Mutating a minibinder against a GYD domain protein

The target was a GYD domain superfamily protein from the TACK group.

Target sequence: MYFVTLVKFRKKPSKEDFEEFDKLEKEFSKKGLKILQDLYTLGRYDNVMVIEAPDEKTVMSFLLRQSHVVATETLTAIPKEEARRLT

Starting binder sequence: HRTPQENVAFLLEVADEVLAEVEREALADPDATEDDLRERVRLMREGAFRALRDMIPDAAKITPEDVARVNAFFDRKNEEMLADLRAARS

The predicted pose of the binder on its target:
């Protein structure tokens, strides 16, 4: 399944915050979570992630683990070819 | 198909698993404070409402009763986790 997560930092991320994120990403990769794109953005949001994961539970757990450092808005997404088949 | 209530129960099951990890970390950290734990639970409650809005089907059908259920869950967990922290330090 695919997800697009829009991120606002609650405070400026420290070097330690990046290190904890890297550790968390490694942990969740063992559960099948893959960050396909991870982009810092200008404007309304600070970061955008495109996530592939086996289910919503994996993404919920990943984001809840970071709820003290980030506020997120997440969209469940499908590839264009899958969307085409629904028409 | 899951009802809105079943989706809330599913979210709270996920939150319970994450809070168990948060508690283990707090109990293992001699520098963790009650205020740090309260804040972590408060922010996780916000994260749970975001997850409910964003990733649970039929989020528009979530009732005030469902919201009260989520708040009651986090209130109870906060009280339990603080009591556990106090007991570990007494």

All structures and outcomes were computed rather than measured, with each mutation's effect inferred from a model's assessment of the predicted interface.

The first candidate carried the binder mutations L11P/R40E. L11, in helix 1, had no steady partner, while R40, in helix 2, hydrogen-bonded to the target's H68 and R65 backbone. The result was a large predicted loss, and the binder could no longer be placed reliably. Proline may have disrupted the helix, or the charge reversal may have spoiled the contacts at position 40.

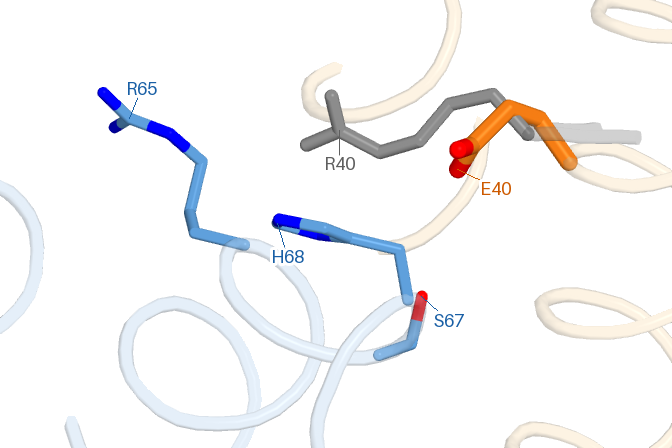
R40E near target R65, S67 and H68, with the old side chain gray, the new one orange and target residues blue. In every panel, a dashed line is a polar contact in that particular model; the text goes by what most predictions agree on, which may be fewer bonds.

Next came A15H/D54W. The binder's A15 grazed target L64, and its D54 lay against target E73 and T74, hydrogen-bonding to the latter's backbone. The pair was expected to hurt badly. No dependable binding arrangement emerged, perhaps because one or both rings lacked room.

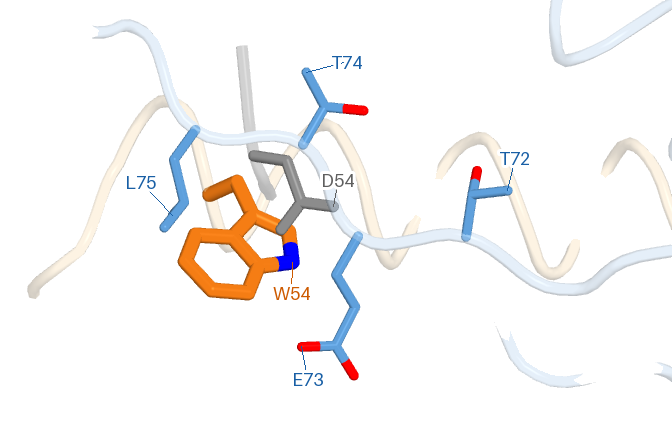
D54W beside target T72, E73, T74 and L75.

V14A/G47L changed a helix 1 valine resting on target K57, M60 and S61, and a helix 2 glycine just reaching target L64 and S67. Predicted affinity fell. The leucine met target L63, L64 and S67, but the alanine kept only S61, and binder D54 lost target T74. Added bulk may have shifted helix 2 while helix 1 lost packing.

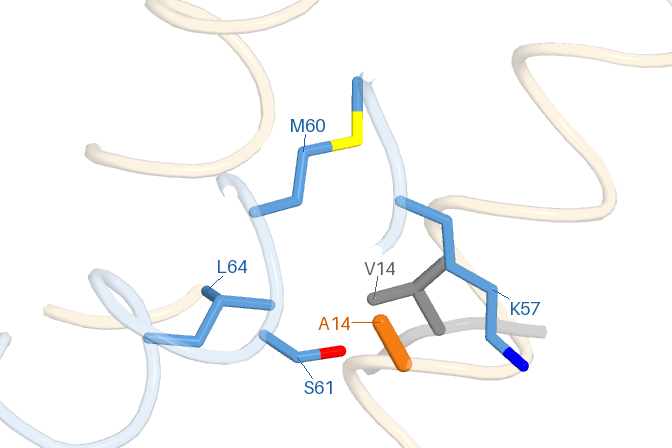
V14A with target K57, M60, S61 and L64.

L11D put a charge on a helix 1 position that had no lasting target contact. It was predicted to impair binding. The aspartate sat against target M60, whose nonpolar side chain probably offered little compensation for the water a carboxylate gives up.

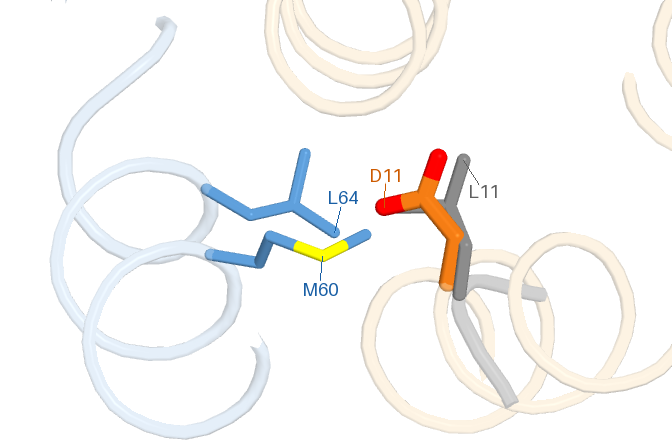
L11D near target M60 and L64, with the old binder overlaid on the new pose.

R40L/D54Y replaced two hydrogen-bonding residues of helix 2, the arginine at target R65 and H68 and the aspartate at target T74. Predicted affinity dropped steeply. The leucine still touched target H68 and the tyrosine lay on target E73 and L75, but neither kept those hydrogen bonds. New contacts elsewhere apparently could not make up the difference.

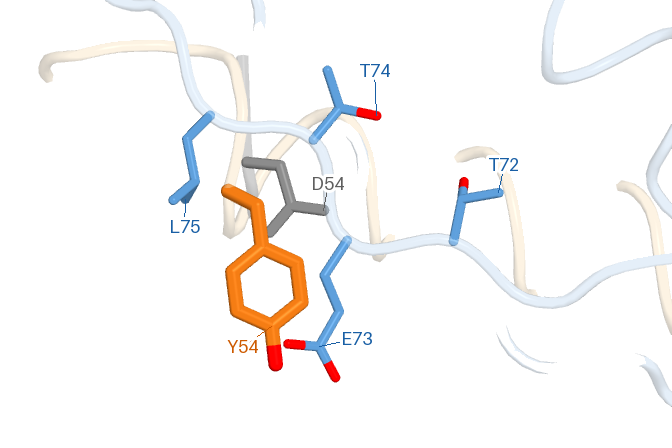
D54Y alongside target T72, E73, T74 and L75.

A48T enlarged a helix 2 alanine that only brushed target L64. This was predicted to be harmful. Threonine added no contact, while binder M55 lost target V59 and binder I56 lost target M60, suggesting that the branched side chain disturbed how the end of the helix was seated.

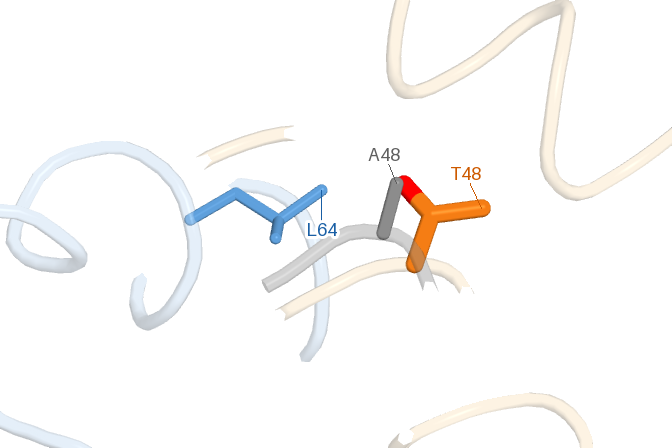
A48T next to target L64.

V14A/E17W shortened the valine over target K57, M60 and S61 and replaced the helix 1 glutamate that formed a salt bridge with K57. The outcome was a predicted loss. Alanine merely skimmed target S61 and L64, as tryptophan did target E27 and R65, so the large ring seemed unable to replace what the pair had given up.

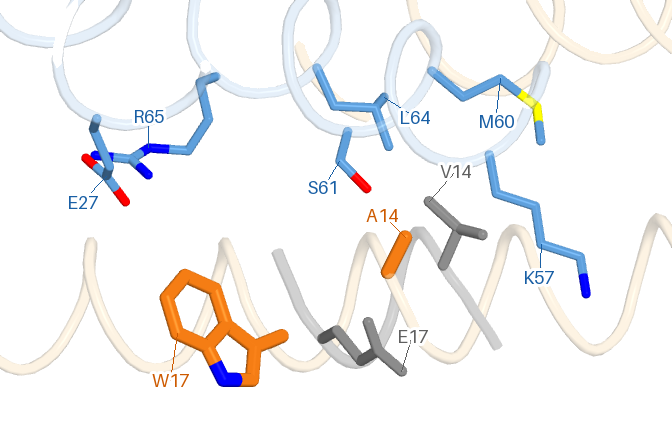
V14A/E17W with target E27, K57, M60, S61, L64 and R65.

R40A, on its own, trimmed the binder arginine that bonded to target H68 and the R65 backbone. It was expected to hurt. Alanine made no consistent contact, which suggested that the arginine's reach and hydrogen-bond donors were useful in their own right.

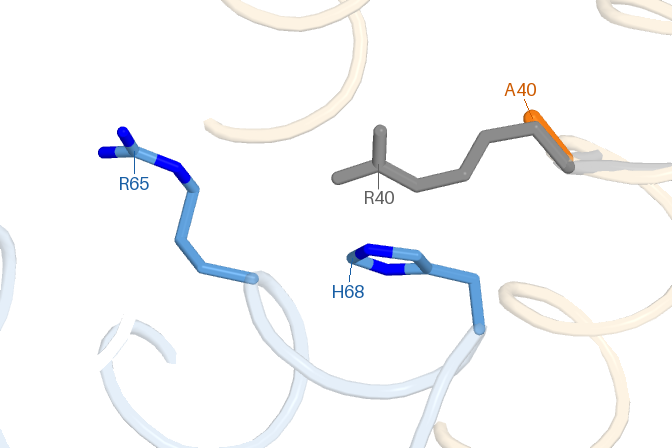
R40A near target R65 and H68.

E17Y/R50I altered the binder's partner for target K57, along with a helix 2 arginine that rested on target A71 and bonded to the T72 backbone, close to the positive target R10. The predicted loss was large. Tyrosine hardly reached target R65, and isoleucine hardly reached T72. Any relief of charge repulsion was apparently outweighed by the two replacements' poor fit.

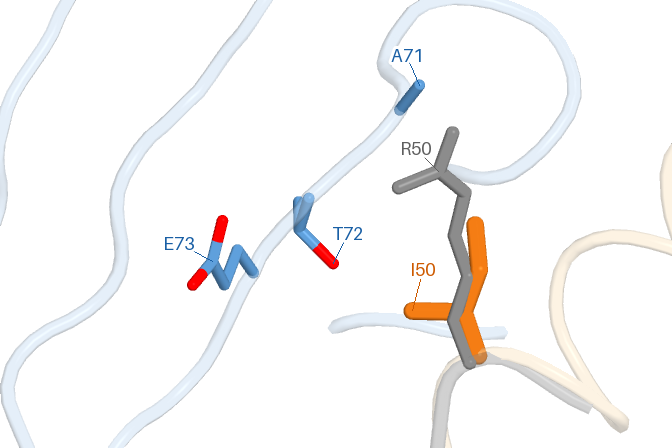
R50I beside target A71, T72 and E73.

L43G removed a helix 2 side chain that leaned on target R10 and H68. Predicted affinity rose sharply. The glycine's backbone hydrogen-bonded to target S67, and binder E21 gained a salt bridge to target R65, although E21 and binder E25 also came near target glutamates. Glycine usually costs helix stability, but here it probably let the proteins approach more closely. This candidate replaced the starting design as the parent sequence.

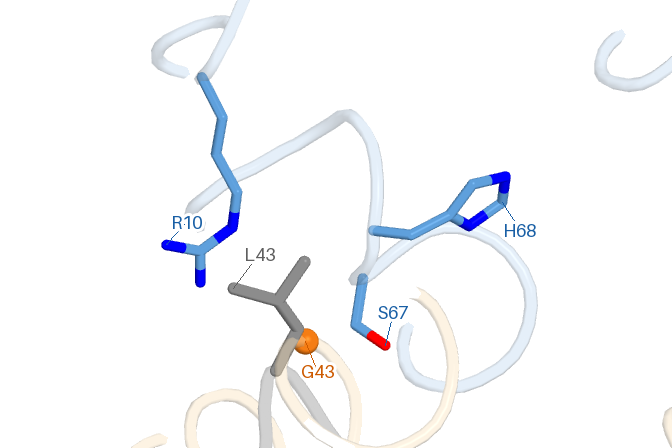
L43G with target R10, S67 and H68.

On that background, E46W/D54T replaced two helix 2 acids, one salt-bridged to target R10 and the other bonded to the target's T74 backbone. The combination was predicted to impair binding. Tryptophan only grazed R10, threonine rested on target E73, and binder R50 and R53 both lost their bonds to the target's T72 backbone. These polar contacts seemed to depend on one another.

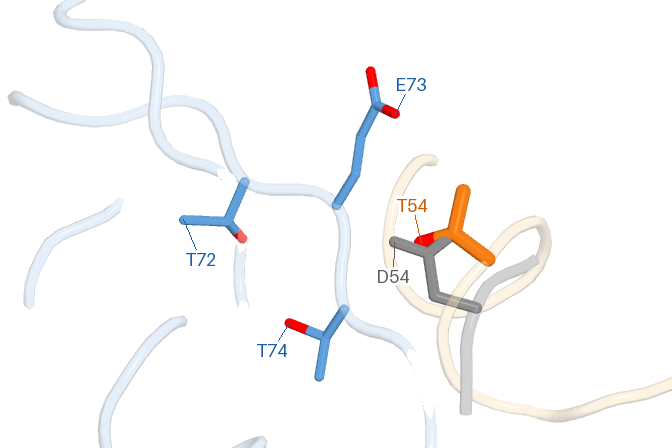
D54T near target T72, E73 and T74.

L11N/V18Q put amides in helix 1, where leucine had lightly touched target M60 and valine had covered target S61, L64 and R65. Predicted affinity fell a long way. Glutamine hydrogen-bonded to R65 but left L64, asparagine pressed on M60, and salt bridges from binder E21 to target R65 and from binder R40 to target E20 disappeared. A polar group against methionine may again have been costly, though neither mutation was tested alone.

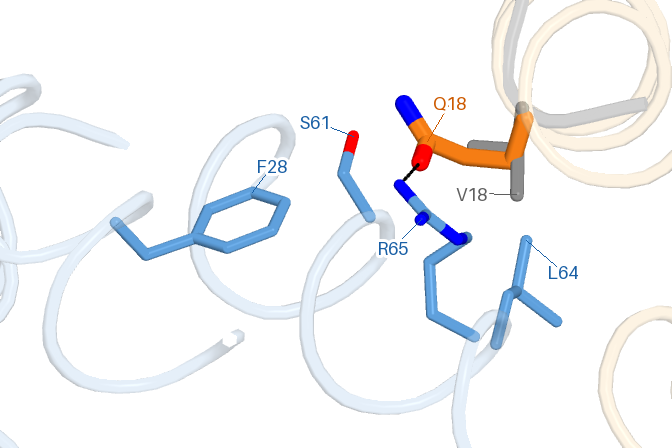
V18Q among target F28, S61, L64 and R65.

E25Q/R50N neutralized two binder charges. E25 had paired with target K23 and R65 while lying near target E20, and R50 had contacted target A71 and T72. This was expected to do considerable harm. Asparagine kept the T72 backbone bond but not the A71 packing, glutamine found no stable partner, and the binder's E21 and R40 salt bridges vanished. The lost attractions probably mattered more than the repulsions removed.

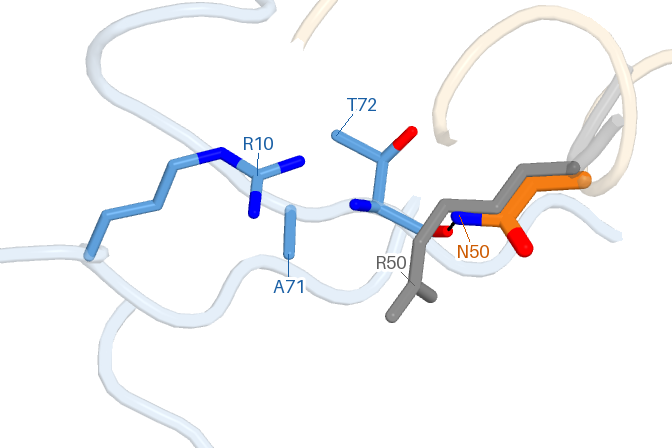
R50N with target R10, A71 and T72.

G43A added a single methyl group where the binder's backbone bonded to target S67. It brought a large predicted loss. Alanine touched target H68 instead, while binder V18 lost target S61 and binder E25 lost its bridge to target R65. Like the original leucine, even this small side chain seemed to prop the surfaces apart.

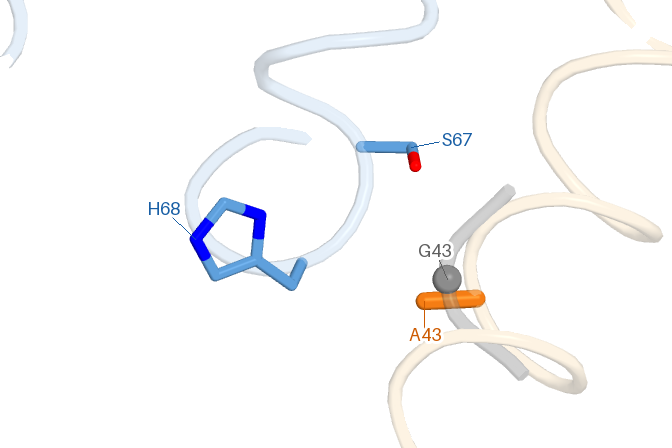
G43A beside target S67 and H68.

E17L exchanged the binder glutamate paired with target K57 for a hydrophobic residue. It was predicted to impair binding severely. The model settled on no trustworthy complex, so contacts could not explain the result, though leucine may have been a poor neighbor for the charged lysine.

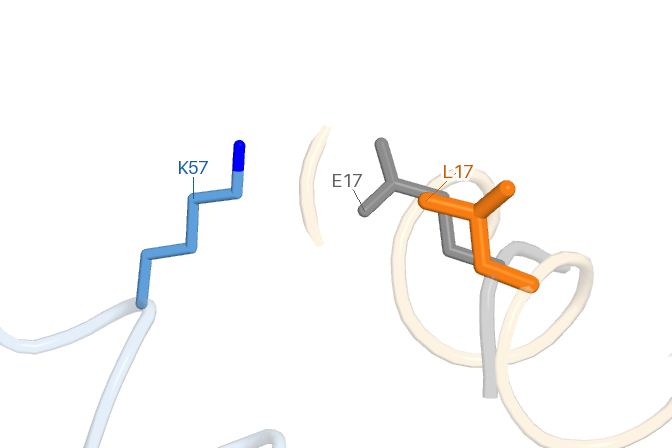
E17L near target K57.

V18E/A87G changed the valine on target S61, L64 and R65, together with a helix 3 alanine that had no steady target contact. The outcome was a predicted gain, and both mutations joined L43G in the parent sequence. Glutamate still lay against S61 and R65, adding a hydrogen bond to the first and a salt bridge to the second. These plausibly outweighed the loss of binder E21's bridge to R65 and of the backbone bonds to target S67. Binder G87 stayed out of contact, making V18E the likelier cause, although no candidate isolated it.

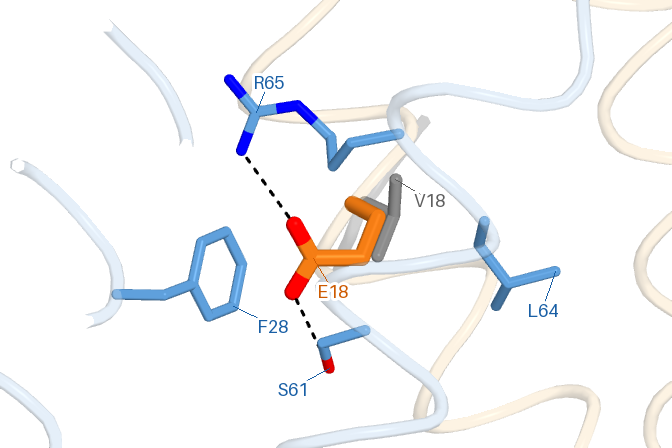
V18E among target F28, S61, L64 and R65.

M44T/G47N placed polar side chains in helix 2, where methionine had rested on target L64 and glycine had skimmed L64 and S67. It was predicted to be very harmful. Threonine touched S67, and asparagine hydrogen-bonded to target R10, S67 and the V70 backbone, but binder E17 lost its bridge to target K57 and binder E18 its bond to target S61. New bonds on one helix may have pulled the other out of position.

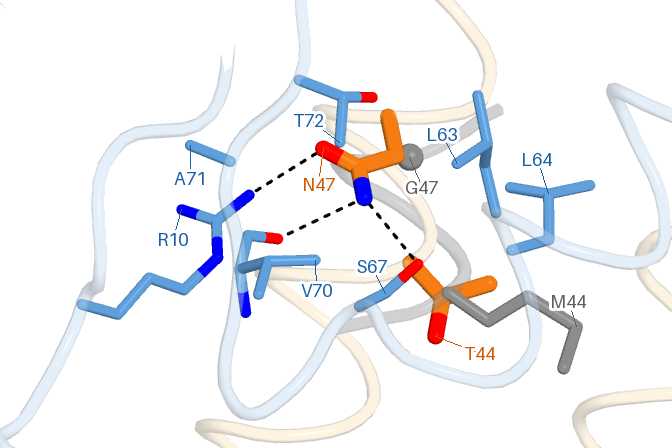
M44T/G47N with target R10, L63, L64, S67, V70, A71 and T72.

E17D shortened the binder's salt-bridge partner for target K57 by one carbon. Predicted affinity was essentially unchanged, and the parent sequence kept its glutamate. Aspartate made no persistent contact, so the bridge itself appeared dispensable. Set beside the leucine result, this suggested that an acidic, or at least polar, residue was what mattered here.

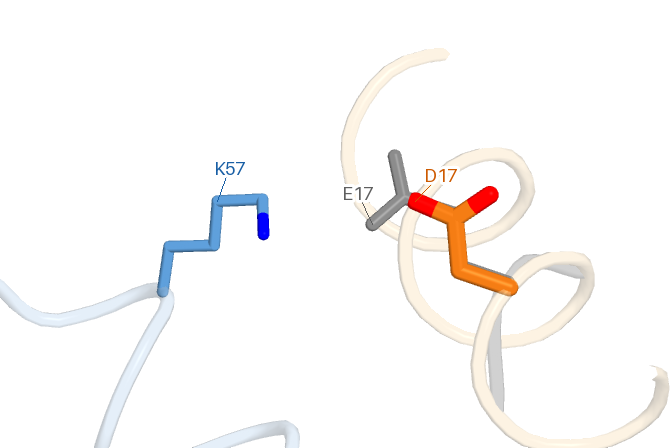
E17D near target K57.

The best design overall was L43G/V18E/A87G, with a confidently modelled interface and a large predicted gain over the start.

Final binder sequence: HRTPQENVAFLLEVADEELAEVEREALADPDATEDDLRERVRGMREGAFRALRDMIPDAAKITPEDVARVNAFFDRKNEEMLADLRGARS

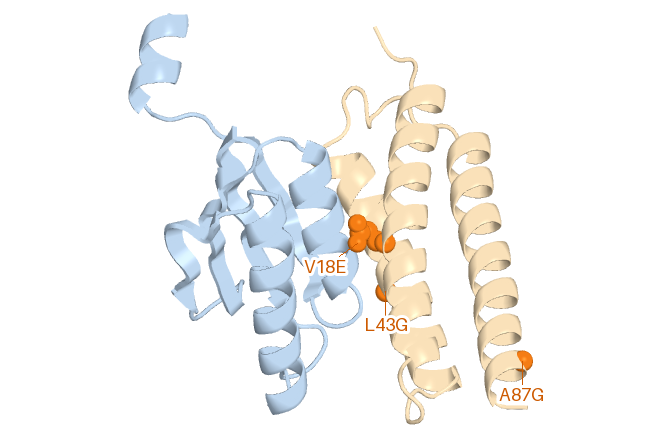
The final complex, with the target pale blue, the binder pale orange and the side chains that differ from the start as orange spheres.

What, then, did this target want from a binder? The predictions favored a nonpolar center, with binder F10, L11, A51, M55 and I56 around target M60, binder M44 on target L64, and binder V14 against target K57 and S61. They strongly preferred glycine at binder position 43, facing target S67 and H68, and the best design also kept positions 47 and 48 small.

Around that center, they favored acidic residues on helix 1, with glutamate or aspartate at 17 near target K57 and glutamates at 18 and 25 toward target R65. On helix 2, they favored R40 reaching target E20 and H68, E46 pairing with target R10, and R50, R53 and D54 bonding to the target backbone at T72 and T74. They argued against a side chain at binder position 43, an acid at 11, a hydrophobic residue at 17 and, on the evidence of paired mutations only, trading the backbone-binding residues for bulky nonpolar or aromatic ones.